# Editing a minibinder against a lytic transglycosylase

The target is a lytic transglycosylase from Enterobacterales, possibly a single domain of it: CFIHVIRDKGWVRVSFLDDDLKEFLLYSFKLLDNGTLFLSMAVHREFAKNGERGVGFLNVSSGTTYLFNEDGNTIVREESFEPHVLEESQTVTDISGNYDHFPEFGHYESLIRIER

The starting binder is: PPVVLRYEEIIDVKDLDDDELEEEAEEVFDKYLEIILEELDVDEDDVEDYLGEVFGKIVDGEFNTAGFADKLPVAVEVLKNGDLIFITLYVQVN

A model of the two together, with the target as the first chain:
């Protein structure tokens, strides 16, 4: 699991990797003014065992994107790639679990400095 | 063994009009074109055709999708979260 923070843009991403380091799930959070995080987007990916396009992300076979709103309205986009089909729908979800806090923010300064 | 390189560019569209978004997208297009041509020995016209298709969708407001080039080990994913557009390039080398 990796956490990627861009504090000045109010954005946080949590990436979940499988044993082959493929990102099969990501959570993207919007940072609210009070310091609370709201999960506004989630992406779940499936990967083919024998992908023709390559390795890693190039081997993705399908993905589902959830776009959450604080009112519970949720856009669901389902995409597959062999053949390429994209379907979008709208639903209502329970977003009470989409809120979170960032304990121990001090640890993020060291991760951000990797780029320097 | 094959390696996949990952590049990410972020466009903040808050207060941008369509022309400004197009300018930002064009800058990312140019960066990714240069990266792909540097990393791969491939036909520049094929790369331009693929990126043109991807970035045309961004200008048209089509987000939260991924695309794969037919003949290139390249993929671009475009995700929009609030006012941020994340454009991620994946390039397989070796």
């Amino acid at each position: 699991c990796f956490i990627h923070v861009i504090r000045d843009k109010g954005w946080v991403r949590v990436s979940f990797l499988d044993d082959d380091l493929k990102e099969f799930l990501l959570y993207s959070f919007k940072l609210l003014d009070n310091g609370t995080l709201f999960l506004s987007m989630a992406v779940h990916r499936e990967f083919a065992k024998n992908g023709e396009r390559g390795v890693g992300f190039l081997n993705v076979s399908s993905g589902t994107t959830y776009l959450f709103n604080e009112d519970g309205n949720t856009i669901v986009r389902e995409e597959s790639f062999e053949p390429h089909v994209l379907e979008e729908s709208q639903t209502v979800t329970d977003i009470s679990g989409n809120y979170d806090h960032f304990p121990e923010f001090g640890h993020y300064e060291s991760l951000i400095r990797i780029e320097r | 063994p094959p390696v996949v390189l990952r590049y990410e560019e972020i466009i903040d569209v808050k207060d941008l009009d369509d022309d400004e978004l197009e300018e930002e997208a064009e800058e990312v297009f140019d960066k990714y074109l240069e990266i792909i041509l540097e990393e791969l020995d491939v036909d520049e016209d094929d790369v331009e055709d693929y990126l043109g298709e991807v970035f045309g969708k961004i200008v048209d407001g089509e987000f939260n999708t991924a695309g794969f080039a037919d003949k290139l080990p390249v993929a671009v994913e475009v995700l929009k979260n609030g006012d941020l557009i994340f454009i991620t390039l994946y390039v397989q080398v070796n």

Every structure and binding outcome here comes from computation, not experiment.

1. What happens if the binder changes phenylalanine 68 to tyrosine, glutamate 77 to leucine and tyrosine 90 to leucine? All three touch target Phe57. Loop residue Phe68 also meets target Arg53, Leu58, Val60 and Phe81, and Glu77 forms a salt bridge with target Arg45. Result: The variant ranks far worse than its parent, the starting design, and has no reliable pose. Losing the salt bridge while reshaping the packing around Phe57 may be responsible.

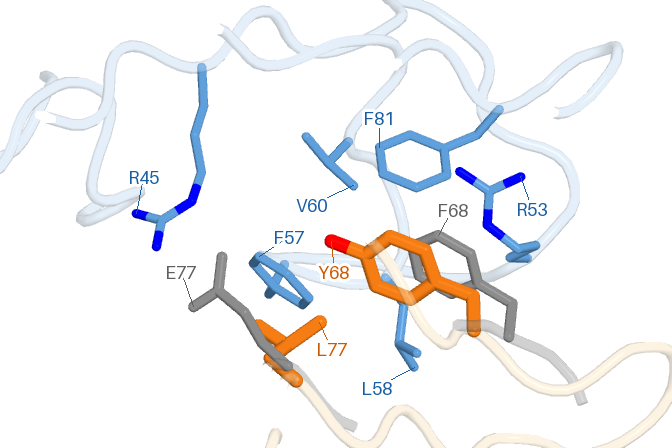
Phenylalanine 68 to tyrosine and glutamate 77 to leucine on the parent's pose, with old side chains gray, new ones orange and target residues, including Arg45 and Phe57, blue. Here and below, any dashes link polar atoms that lie close in one sampled model; the text follows the consensus of the predictions, so the two can differ.

2. Can two binder amides trade lengths, asparagine 81 to glutamine and glutamine 92 to asparagine? Asn81, on strand 3, hydrogen-bonds to target Ser28 and Ser40. Gln92, on strand 4, touches target Gly54 and Leu58 and bonds to the backbone of target Val55. Result: Predicted affinity is much lower, and the binder's placement is uncertain. Hydrogen bonds depend on reach, so either edit could misalign them.

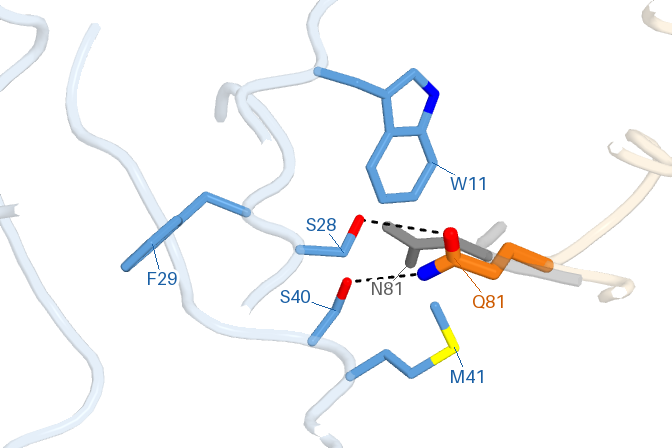
Asparagine 81 to glutamine beside target Trp11, Ser28 and Ser40.

3. What about proline 73 to valine with glutamine 92 to lysine? The binder's loop proline only grazes target Leu58, while Gln92 bonds to target Val55. Result: This is a far poorer predicted binder, with no dependable pose. A loosened loop or a disrupted hydrogen bond could explain it.

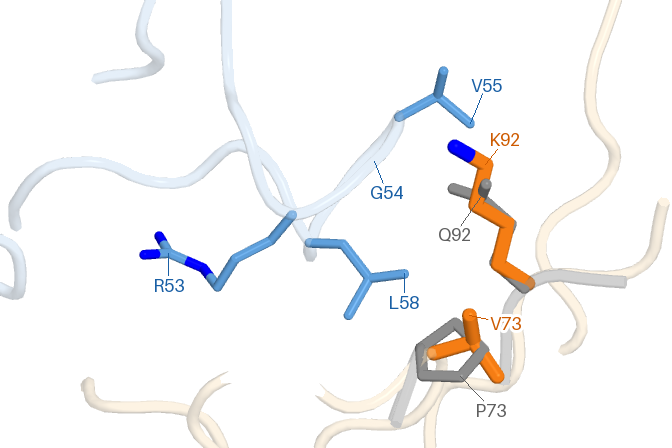
Proline 73 to valine and glutamine 92 to lysine on the parent's pose, near target Val55 and Leu58.

4. How do phenylalanine 63 to tyrosine and leucine 79 to phenylalanine fare? Binder Phe63, in a loop, makes a backbone hydrogen bond to target Arg77, and Leu79, on strand 3, rests against target Met41. Result: The variant ranks worse and cannot be placed confidently. Perhaps a ring is too bulky beside Met41, though neither edit is tested alone.

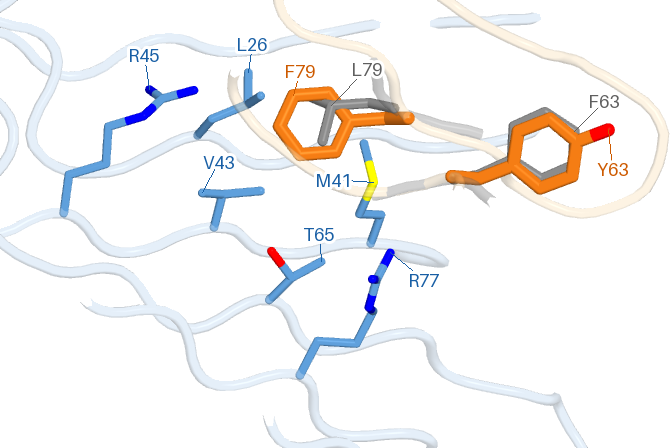
Phenylalanine 63 to tyrosine and leucine 79 to phenylalanine, with target Met41, Val43 and Arg77.

5. What follows from asparagine 81 to arginine and leucine 84 to proline? Binder Asn81 engages the two target serines, and Leu84, on strand 4, lies against target Lys9 and Trp11. Result: The pair is computed to be strongly unfavorable, leaving the pose unresolved. Arginine may crowd the serines, and proline, lacking a backbone NH, may disturb the strand.

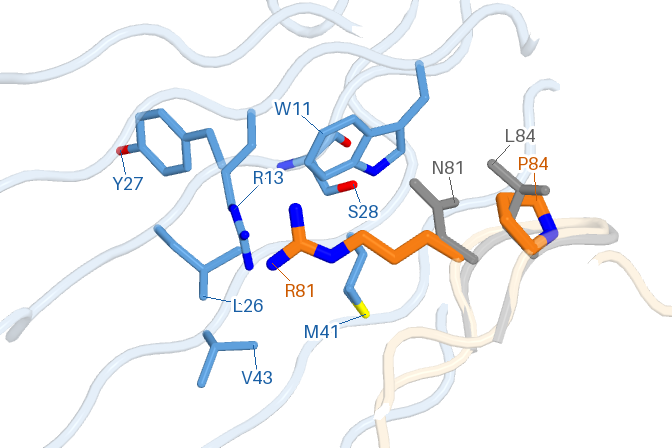
Asparagine 81 to arginine and leucine 84 to proline on the parent's pose, near target Trp11 and Ser28.

6. What does alanine 75 to glutamate do? This small side chain on binder strand 3 touches target Phe57. Result: The edit is predicted to be harmful. No trustworthy pose emerges, but a larger, charged group probably sits badly against that nonpolar ring.

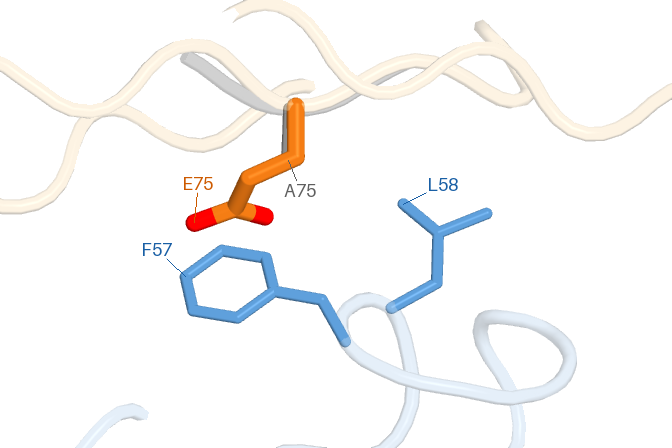
Alanine 75 to glutamate on the parent's pose, beside target Phe57 and Leu58.

7. And asparagine 81 to aspartate? The binder amide that bonds to target Ser28 and Ser40 becomes an acid of similar size. Result: The variant is a better predicted binder and becomes the parent. Asp81 keeps the bonds to both serines and adds packing against target Met41. A carboxylate may accept hydrogen bonds from their hydroxyls more strongly at the same reach.

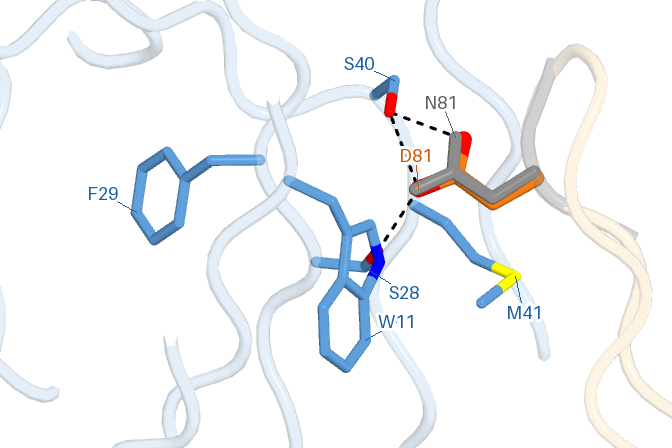
Asparagine 81 to aspartate among target Ser28, Ser40 and Met41.

8. What if the binder's charges change, through arginine 6 to glutamine, glutamate 77 to lysine and aspartate 81 to lysine? Arg6, on strand 1, lies near the likewise positive target Arg13, while the two acids engage target Arg45 and the serines. Result: The variant ranks far worse, with no settled pose. Reversing both acids probably outweighs any relief of repulsion at position 6.

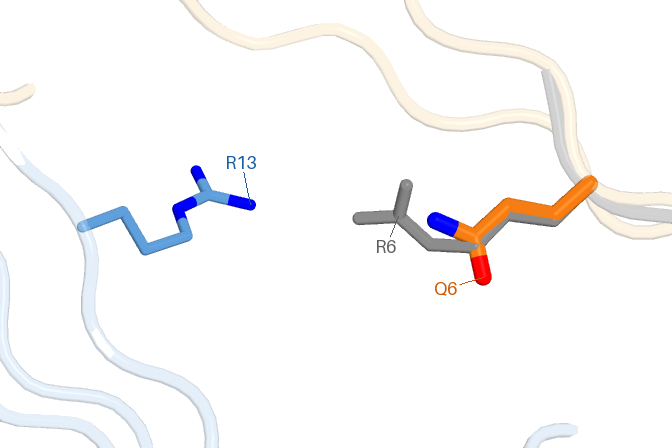
Arginine 6 to glutamine on the parent's pose, beside target Arg13.

9. How does the binder respond to alanine 66 to glycine, glutamate 77 to alanine and phenylalanine 86 to leucine? Ala66, on strand 2, touches target Phe57 and Phe81 and makes a backbone hydrogen bond to target Glu79. Glu77 pairs with target Arg45, and Phe86 meets target Trp11. Result: Predicted affinity is far lower. The pose is uncertain, but trimming all three plausibly removes packing along with the salt bridge.

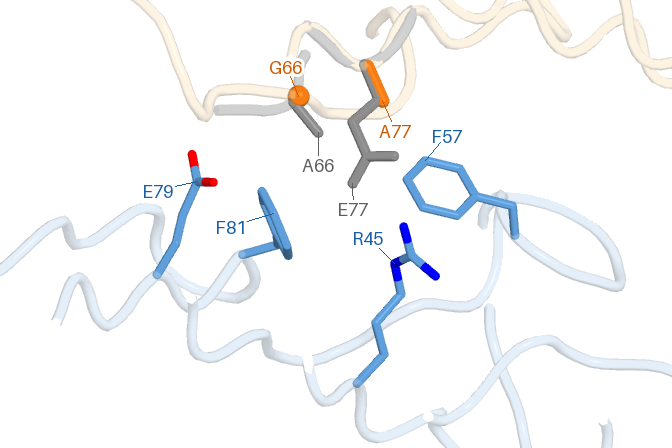
Alanine 66 to glycine and glutamate 77 to alanine on the parent's pose, near target Arg45, Phe57 and Phe81.

10. What comes of phenylalanine 68 to serine, aspartate 81 to glutamate and glutamine 92 to histidine? These binder residues meet the target's Phe57 patch, serine pair and Val55 backbone, respectively. Result: The combination is predicted to be very harmful and yields no credible pose. Serine offers little nonpolar surface and glutamate may overreach, but the blame cannot be divided.

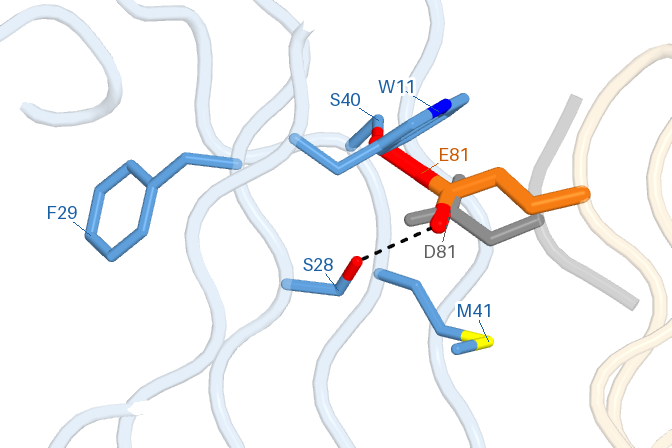
Aspartate 81 to glutamate near target Ser28, Ser40 and Met41.

11. Does aspartate 70 to glutamate matter? This binder loop residue has no lasting contact with the target. Result: The variant ranks worse. Glu70 also makes no stable contact, while binder Asp81 gains packing and a hydrogen bond with target Trp11, and binder Gln92 loses target Leu58. These shifts do not clearly explain the outcome.

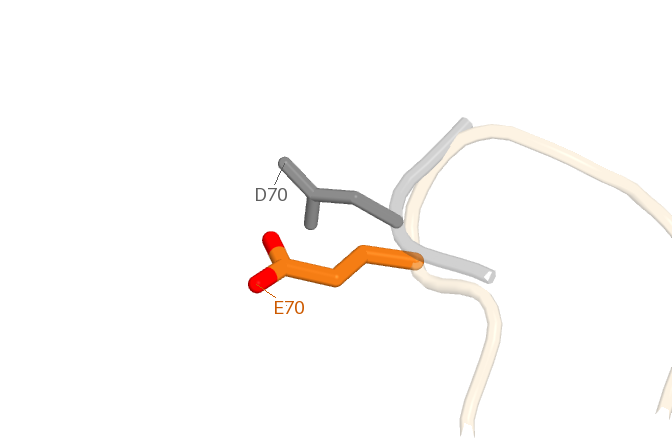
Aspartate 70 to glutamate, with the parent laid onto the variant's pose and no target residue close enough to draw.

12. What about valine 4 to glutamate with tyrosine 50 to phenylalanine? Binder Val4, on strand 1, touches target Val55, whereas Tyr50, in helix 2, has no persistent target partner. Result: Predicted affinity is higher, and this variant becomes the parent. Glu4 lies against target Gly56 and Phe57 and hydrogen-bonds to the backbone of target Phe57 and Leu58, while Phe50 gains no partner. Backbone NH groups suit a carboxylate, making Glu4 a plausible contributor, although the edits are not separated.

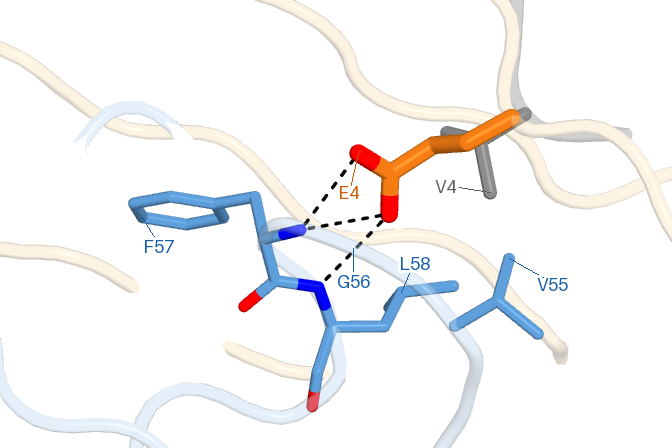
Valine 4 to glutamate beside target Val55, Gly56, Phe57 and Leu58.

13. How do alanine 66 to arginine and leucine 79 to proline compare with this parent? Binder Ala66 sits against target Phe57 and Phe81, and Leu79 now touches target Met41 and Val43. Result: The variant is a much poorer predicted binder. Arg66 forms a salt bridge with target Glu79 but approaches the positive target Arg45, and Pro79 loses Val43. Binder Thr65 also loses its hydrogen bond to Glu79, and binder Asp12 and Phe68 leave target Lys9 and Arg53, respectively. Crowding, repulsion and strand distortion may all contribute.

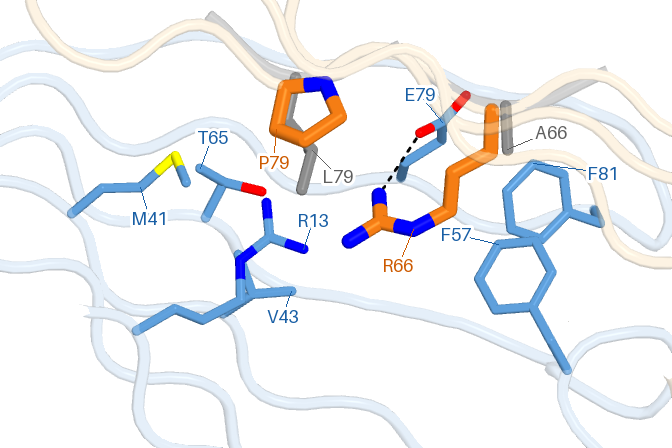
Alanine 66 to arginine and leucine 79 to proline, with target Met41, Val43, Phe57 and Glu79.

14. What is the effect of phenylalanine 63 to leucine and glutamine 92 to alanine? Binder Phe63 bonds to target Arg77, while Gln92 bonds to target Val55 and touches target Leu58. Result: The pair is computed to be unfavorable. Leu63 keeps the backbone bond, but Ala92 loses its hydrogen bond and scarcely reaches Leu58, which suggests a cost to shortening that side chain.

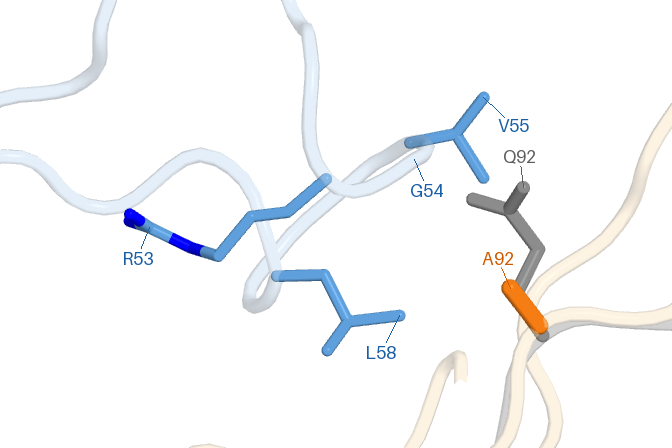
Glutamine 92 to alanine near target Gly54, Val55 and Leu58.

15. Where do phenylalanine 68 to leucine, aspartate 70 to lysine and leucine 84 to isoleucine lead? Binder Phe68 covers the patch around target Phe57, Asp70 has no regular target contact, and Leu84 meets target Lys9 and Trp11. Result: The variant ranks better and becomes the parent. Leu68 keeps that patch except for Leu58, Ile84 keeps its partners, and Lys70 acquires none. Binder Asn64 gains contact with target Thr65. Subtler packing or altered charge may help, but the contacts single out no edit.

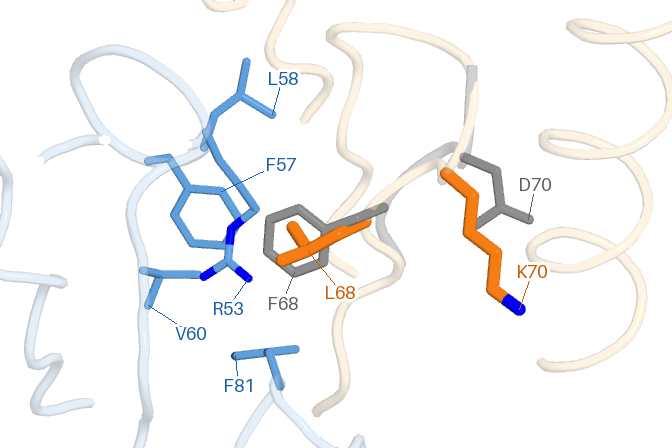
Phenylalanine 68 to leucine and aspartate 70 to lysine, with target Arg53, Phe57, Val60 and Phe81.

16. What does alanine 66 to glutamine do alone? The binder's methyl group rests against target Phe57 and Phe81. Result: Predicted affinity is much lower. Gln66 keeps those contacts and the backbone bond to target Glu79, yet binder Asn64, Leu68 and Asp81 lose packing against target Arg77, Arg53 and Ser40, respectively. The longer side chain may wedge the surfaces apart, as arginine might also do here.

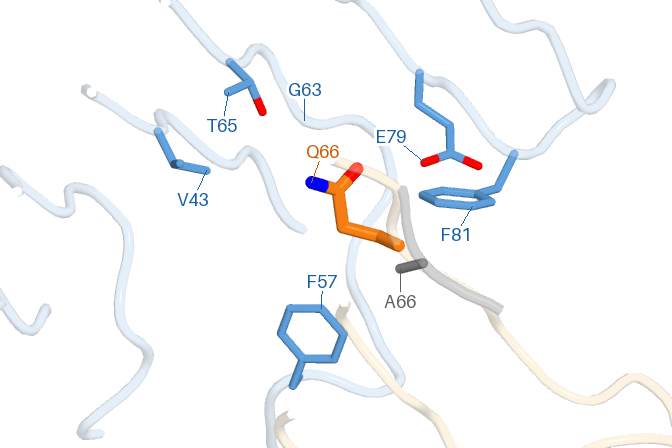
Alanine 66 to glutamine among target Phe57, Glu79 and Phe81.

17. How does glutamine 92 to glutamate fare? The binder's amide bonds to the backbone of target Val55 and touches target Gly54 and Leu58. Result: The edit is predicted to be harmless, ranking about the same, and the parent stays. Glu92 retains the hydrogen bond and the Leu58 contact, though not Gly54, suggesting that reach matters more than charge here.

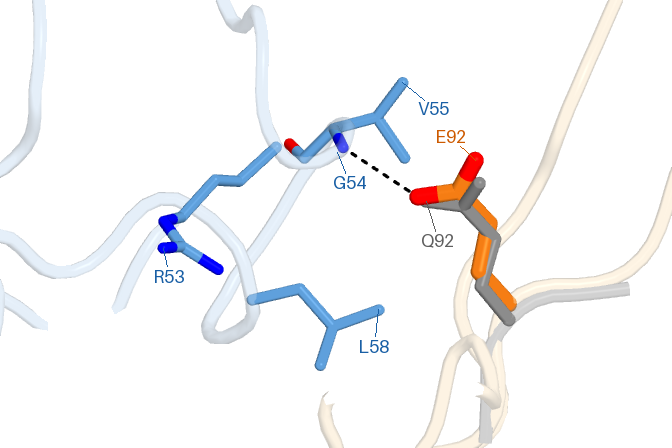
Glutamine 92 to glutamate beside target Gly54, Val55 and Leu58.

The best design is variant 15, a far better predicted binder than the start, with a confidently modelled interface. It carries valine 4 to glutamate, tyrosine 50 to phenylalanine, phenylalanine 68 to leucine, aspartate 70 to lysine, asparagine 81 to aspartate and leucine 84 to isoleucine.

Its sequence is: PPVELRYEEIIDVKDLDDDELEEEAEEVFDKYLEIILEELDVDEDDVEDFLGEVFGKIVDGEFNTAGLAKKLPVAVEVLKDGDIIFITLYVQVN

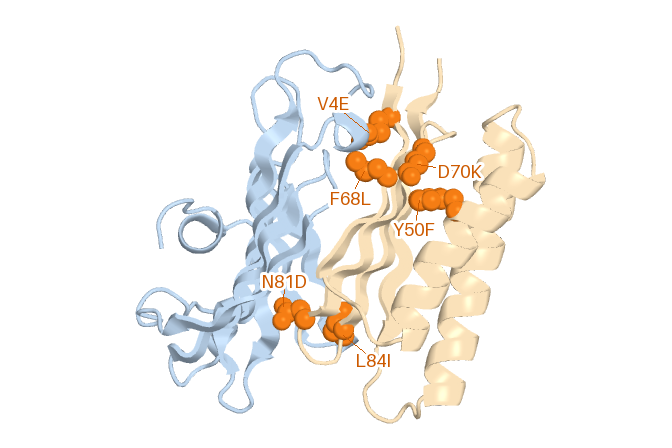
The final complex, with the target pale blue, the binder pale orange and side chains that differ from the start as orange spheres.

What, then, does this target want? Around target Phe57, the predictions favor close packing from the binder's small Ala66 and Ala75, a hydrophobic residue such as leucine at 68, and Tyr90. Nonpolar contact continues with binder Leu79 against target Met41 and Val43, and binder Ile84 and Phe86 against target Trp11.

The predictions also favor polar groups of suitable reach. Binder Asp81, at target Ser28 and Ser40, is the only gain traced to a single edit. Binder Glu4 and a glutamine or glutamate at 92 bond to the target backbone from Val55 to Leu58. The best design also retains salt bridges from Glu77 to target Arg45 and from Glu8, never edited, to target Arg13, plus hydrogen bonds from binder residues 63 to 66 to target Arg77 and Glu79.

The clearest predicted liabilities at the interface are long polar side chains at binder positions 66 and 75. With less certainty, because the edits come in groups, the predictions also argue against proline in the binder's strands, longer or positive residues at 81, shorter ones at 92, and losing the acid at 77.